The target was a monooxygenase from Actinomycetes.

Target sequence: MSNGGVTFVNRFTVKGDPEEFERAFAQVAKFMADQPGIKGYTLSRHTEDPQQYVNIALWEDAKALRAAVSHPEFGSHVGALRQLAVSTSDLYQDRHRVQG

Starting nanobody (VHH), numbered sequentially along the chain: QVQLVESGGGLVQAGGSLRLSCAASGFTPGILWAWWYRQAPGKEREWVAAIKISSGSAWYADSVKGRFTISRDNAKNTVYLQMNSLKPEDTAVYYCNVLYATASDNLRDYWGQGTQVTVSA

In silico complex, binder last:
């Protein structure tokens, strides 16, 4: 039973227009999608509260995530996003995965 | 246990200067990025500046370019915002925000409680 990567979970509380947040998120995601070791991500909005979002991003390992956030351009991309939302995050070791 | 303490806010006349400090403690192995934000009464929070702690490279919102400088002193674990040529529209509570790595390479962000800057005409 193979466990390959890590899952990064980031929960957002949007402080204004969700559509503006989603556009800003898309710019950060475009940057992150080009970084070595990313396997994919899904941004989801809470089904009842349109101000609540979660991003679930899959990475090869924590070192790849750390390298991506250490990129020289990371802070300005994320700075604009954090203007629009506060967030909390955590990192999980993948244990089991079912491909669907 | 981590702690961020902003200081250096106050009342200043237009055209004046202030230097804000964000003193960090307990962030091990260390802070990767720091940001300054501000929020005026009745307005949305606004990004002001960002700094990459390892290199000192900095980025600014257009509204403050040429007037504000973000910097850091890694020996003191402190981030600064030098604010020059202050205008009444710079009046706000200023917040320090950091992204740091834990020993297990988890990523955490943390916000200070803010310091008031008031610029009078």

Every structure described here, and every rise, fall or lack of change in affinity, was computed rather than measured.

The first design, W33S in the nanobody's CDR1, had far lower predicted affinity than the start. W33 had lain against target residues P72, F74 and G75 and hydrogen-bonded to the backbone of V69. With serine, the nanobody could not be placed reliably on the target, which suggested that the large indole ring was an anchor. W33 was kept.

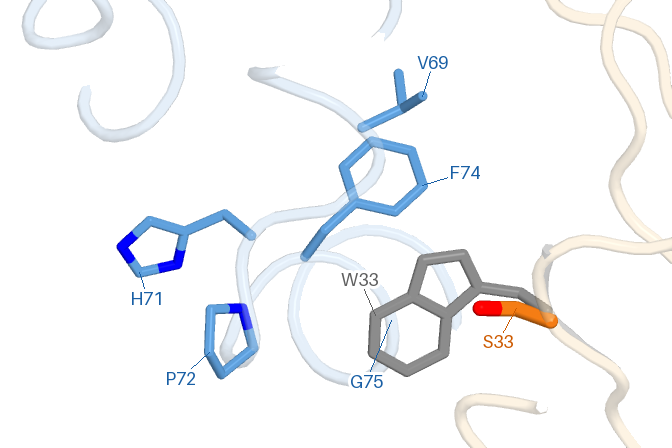
W33S laid onto the earlier pose, with the old side chain in gray, the new one in orange and target residues V69, H71, P72, F74 and G75 in blue. Throughout, dashed lines are the polar contacts of just the one model drawn; the text follows the consensus of the predictions, so the two can differ.

K52Q, in CDR2, raised predicted affinity, and this design became the current lead. Glutamine kept lysine's hydrogen bond to the backbone of target S70 but no longer packed against that residue. Elsewhere, binder D109 gained a salt bridge to target R82. A neutral hydrogen-bonding group thus seemed sufficient at 52, though the benefit may have been partly indirect.

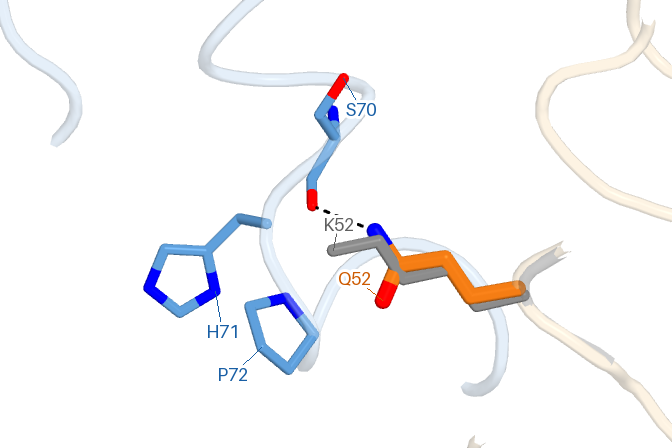
K52Q beside target residues S70, H71 and P72.

With D109L, in CDR3, predicted affinity was lower than for the current lead. Leucine still rested against target R82 but had no charge to pair with it. Binder R108 also lost a hydrogen bond to the backbone of target S89, while binder E44 gained contact with target K15. The missing salt bridge was a likely cause, and D109 stayed.

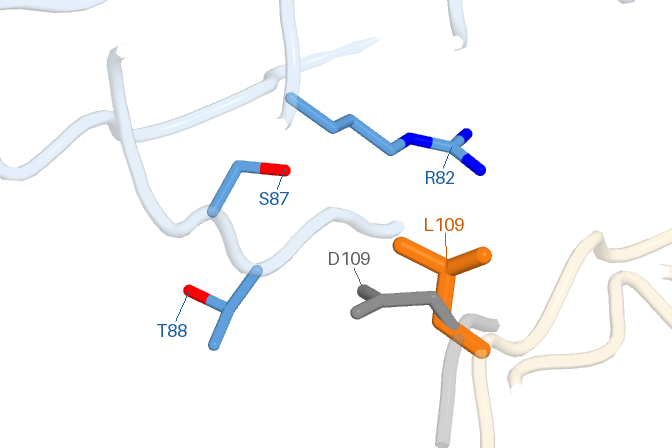
D109L with target residues R82, S87 and T88.

L107M, also in CDR3, left predicted affinity about the same. Leucine had touched a hydrophobic patch formed by target F8, L65 and V69, while its backbone hydrogen-bonded to target S89. Methionine retained only the backbone bond, so leucine's exact packing appeared dispensable. The mutation was not carried forward.

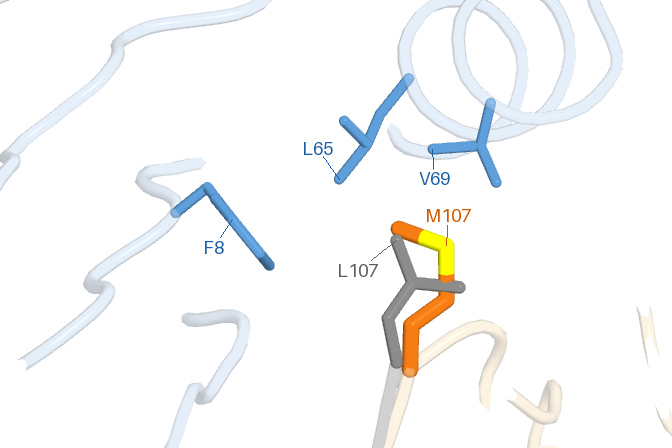
L107M near target residues F8, L65 and V69.

At the same position, L107Q lowered predicted affinity. Glutamine lay against target L65 and R66, giving up F8, V69 and the backbone bond to S89. Binder D105 also lost contact with target A62, and the salt bridge between binder D109 and target R82 disappeared. A polar amide may have suited the hydrophobic patch poorly enough to shift the loop, and the current lead stood.

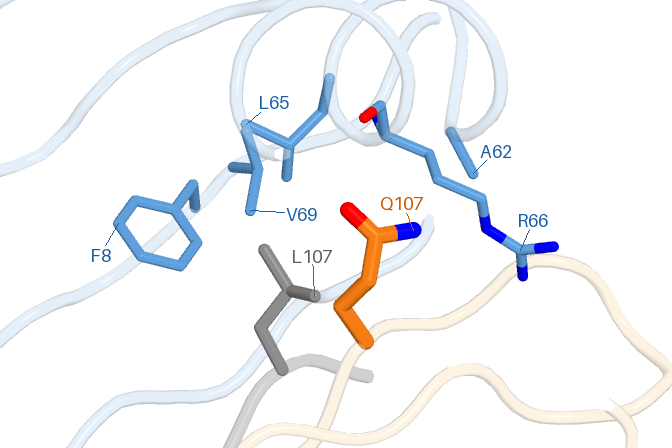
L107Q among target residues F8, A62, L65, R66 and V69.

The L107Y design had higher predicted affinity and became the current lead, carrying K52Q with it. Tyrosine preserved the packing against target L65 and V69 and the backbone bond to S89, though not the contact with F8. Its ring may have suited this nonpolar surface, but the contacts did not explain the gain. Indeed, binder R45 lost its hydrogen bond to the backbone of target R82, binder N106 stopped packing against target L91, and binder E44 came near the similarly charged target E20.

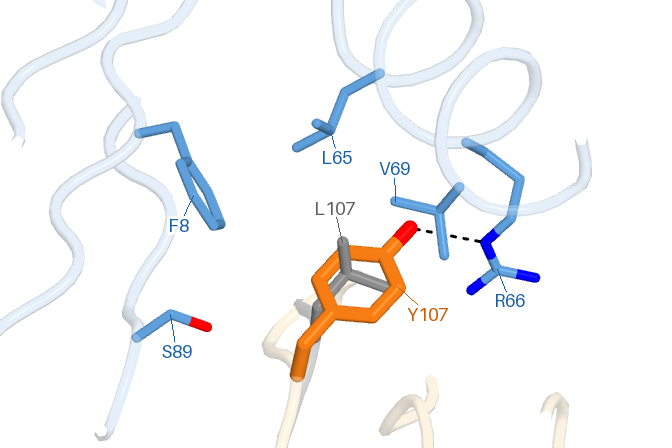
L107Y with target residues F8, L65, R66, V69 and S89.

For L99V, in CDR3, predicted affinity was far lower. Leucine had pressed against the ring of target F74, whereas valine lost that contact and only grazed target R82. Valine is shorter and branches closer to the backbone, so hydrophobicity apparently counted for little without the reach to meet F74. Leucine was retained.

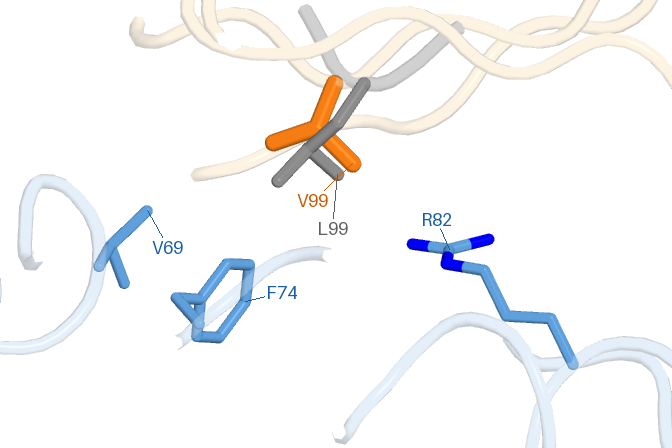
L99V alongside target residues V69, F74 and R82.

Y107E gave lower predicted affinity than the current lead and was set aside. Glutamate lay against target R66 and formed a salt bridge with it, but lost tyrosine's contacts with L65 and V69 and the backbone bond to S89. Binder D109 also stopped packing against target R82, although binder W35 and W47 picked up target F74 and S76, respectively. The new charge pair seemingly could not repay the loss of the loop's original seating.

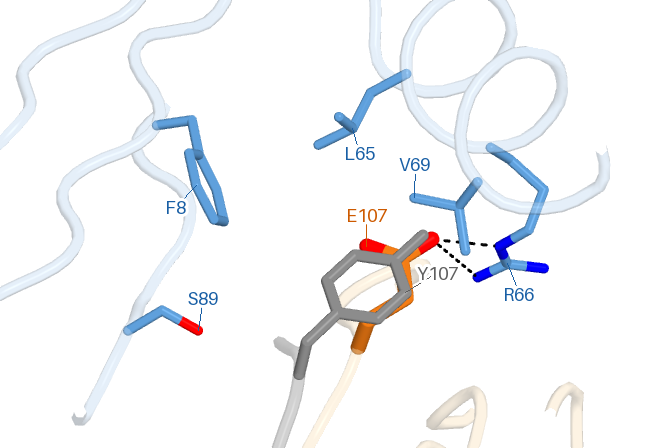
Y107E near target residues F8, L65, R66, V69 and S89.

After D109N, in CDR3, predicted affinity was lower. Aspartate had both packed against target R82 and formed a salt bridge with it, while asparagine merely brushed R82 and S87. Because asparagine is nearly the same size but neutral, this result and D109L together pointed to the negative charge as the useful feature. D109 remained.

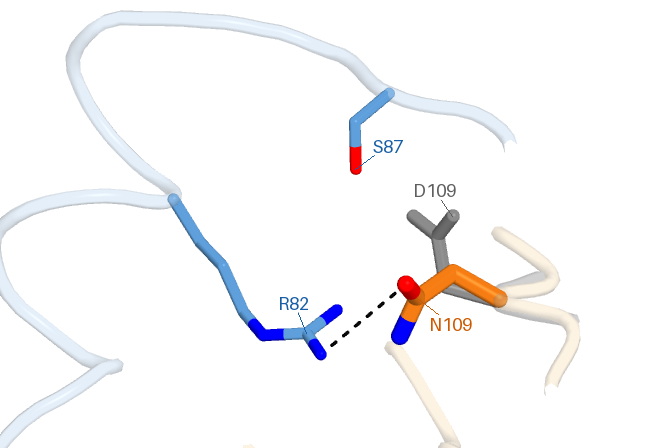
D109N beside target residues R82 and S87.

W59Y, in CDR2, made no appreciable difference to predicted affinity. Tryptophan had covered target P72 and S76; tyrosine kept the S76 contact and hydrogen-bonded to the backbone of P72. Binder R45 regained its bond to the backbone of target R82, and the like-charge approaches of binder E44 and R45 to target E20 and K15 went away. Either aromatic residue seemed adequate here, and the current lead kept W59.

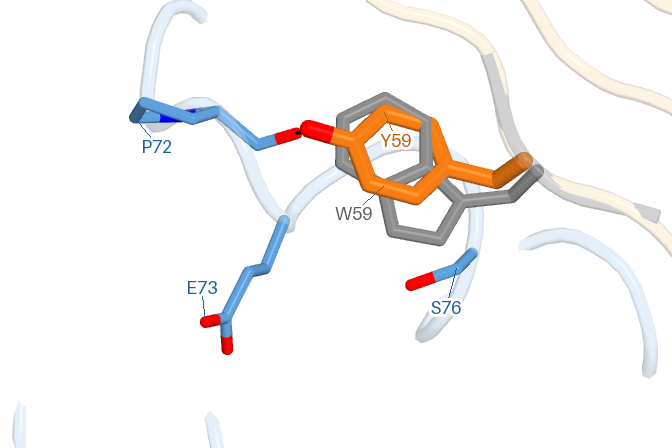
W59Y with target residues P72, E73 and S76.

Y107R sent predicted affinity far lower. Where tyrosine had sat against target L65 and V69 with its backbone bonded to S89, arginine yielded no dependable model of the complex, so its contacts could not be read. A positive charge beside a hydrophobic patch and target R66 was a plausible cause. Y107 stayed.

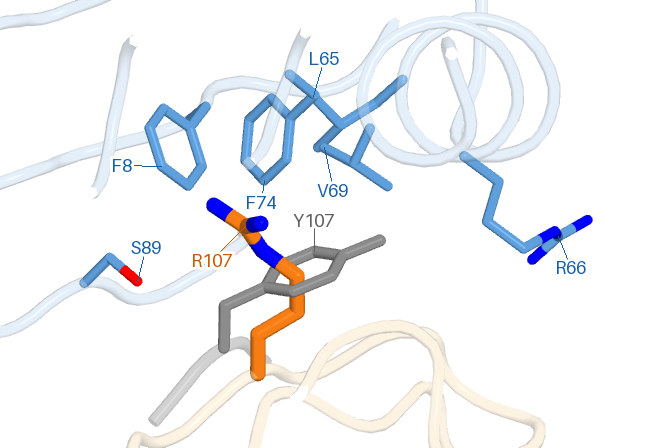
Y107R with target residues F8, L65, R66, V69, F74 and S89.

The L99Y design came out with lower predicted affinity and was not adopted. Tyrosine kept leucine's contact with target F74 and added one with V69, so the contacts alone did not account for the drop. A rigid ring with a polar tip may have been harder to accommodate in this space than an aliphatic chain.

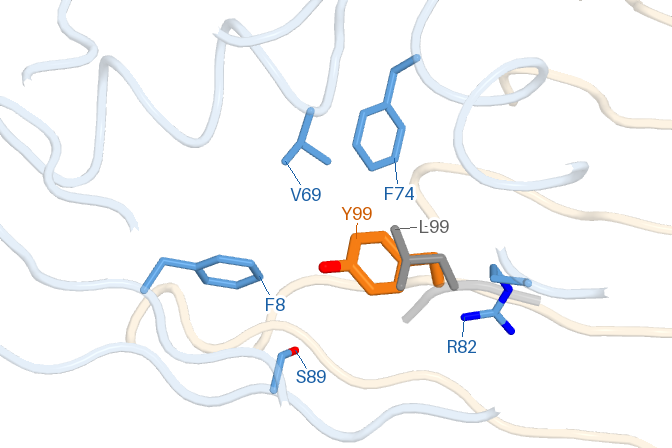
L99Y among target residues F8, V69, F74, R82 and S89.

With L99M, predicted affinity was higher, and the mutation joined K52Q and L107Y in the current lead. Methionine met target F74 as leucine had. In the binder's framework, Y37 gained packing against target G79 and W47 against target S76, while R45 no longer lay close to target K15. Taken with the valine and tyrosine designs, this suggested that a long, flexible, nonpolar chain could reach F74 while letting the neighboring surface settle.

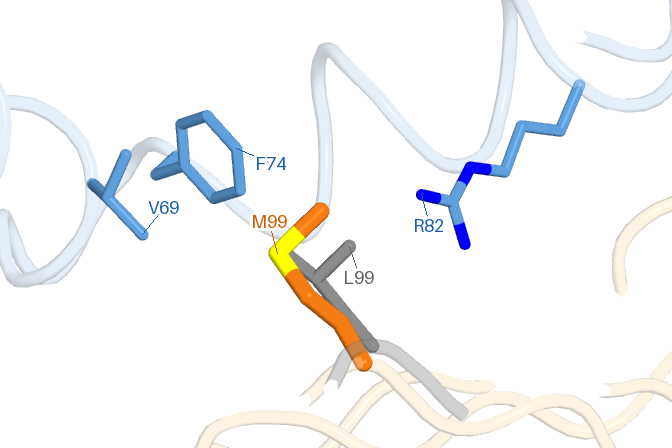
L99M beside target residues V69, F74 and R82.

N106Q, in CDR3, brought higher predicted affinity and was added to the current lead. Asparagine had hydrogen-bonded to the backbone of target L91; glutamine kept that bond and also packed against L91. Its extra methylene probably supplied nonpolar contact without sacrificing the amide's role.

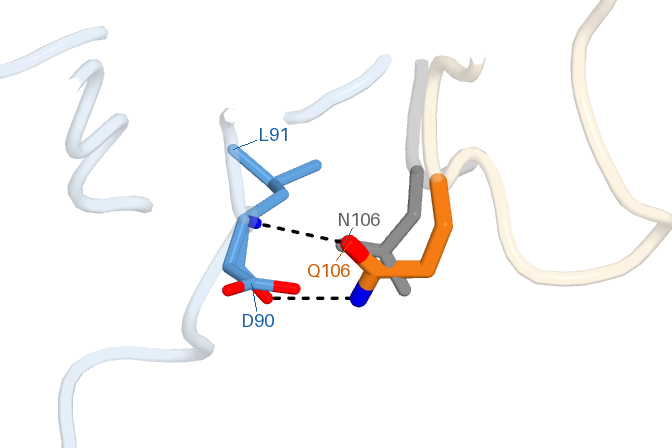
N106Q next to target residues D90 and L91.

P29S, in CDR1, left predicted affinity essentially unchanged. Neither proline nor serine made consistent contact with the target, and any extra loop flexibility from removing proline had no evident consequence. P29 was kept.

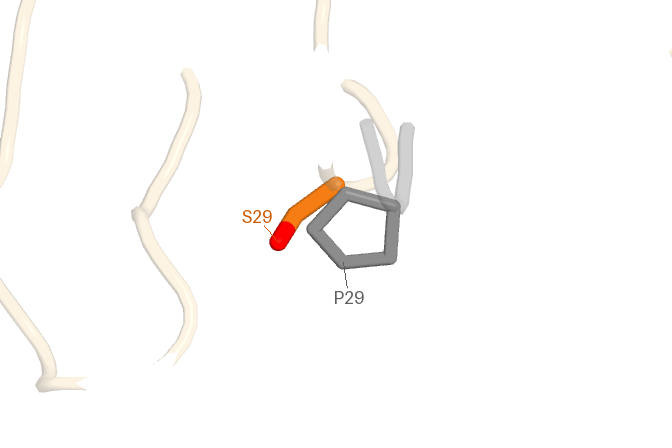
P29S, with no target residue close enough to be drawn.

For I31L, also in CDR1, predicted affinity was about level with the current lead. Neither side chain engaged the target in a sustained way, which probably explained why exchanging one hydrophobic isomer for another mattered little. I31 was retained.

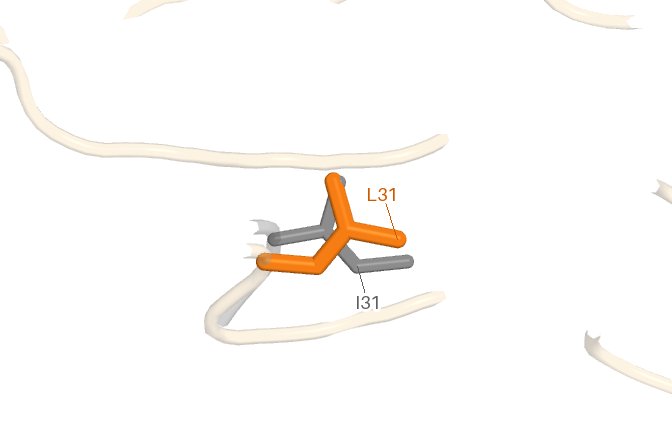
I31L, with no target residue near enough to appear.

The best design overall combined K52Q, L99M, N106Q and L107Y. Its predicted affinity was far higher than that of the start, and its interface was modelled with confidence.

Final sequence: QVQLVESGGGLVQAGGSLRLSCAASGFTPGILWAWWYRQAPGKEREWVAAIQISSGSAWYADSVKGRFTISRDNAKNTVYLQMNSLKPEDTAVYYCNVMYATASDQYRDYWGQGTQVTVSA

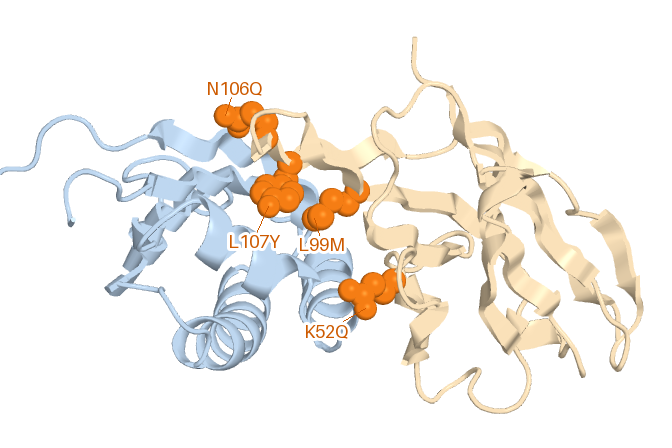
The whole final complex, with the target in pale blue, the binder in pale orange and the side chains changed by K52Q, L99M, N106Q and L107Y as orange spheres.

The predictions favored a binder that laid an aromatic face along the largely helical target stretch from V69 to Q83. Binder W33 covered target P72, F74 and G75, and replacing it with serine was very costly. Binder W35, Y37 and W47 continued that face, and N97 hydrogen-bonded to target R82, although none of these was mutated to test its importance. Binder position 59 accepted tryptophan or tyrosine, and position 52 did better with glutamine than lysine against the backbone of target S70.

In CDR3, the predictions favored a flexible hydrophobe at 99 that reached target F74, with methionine the best of those tried. Position 107 called for a largely nonpolar or aromatic residue that preserved the backbone bond to target S89, preferably tyrosine against L65 and V69. Glutamine suited 106, beside target L91, and negatively charged aspartate suited 109, opposite target R82. Binder D105 and R108 formed further salt bridges, to target R66 and D90 respectively, but went untested.

The choices to avoid, as far as predicted affinity showed, were a small side chain at 33, a short or aromatic one at 99, an amide or a charge of either sign at 107, and a neutral residue at 109. The mutations at 29 and 31, away from steady target contact, offered no predicted benefit.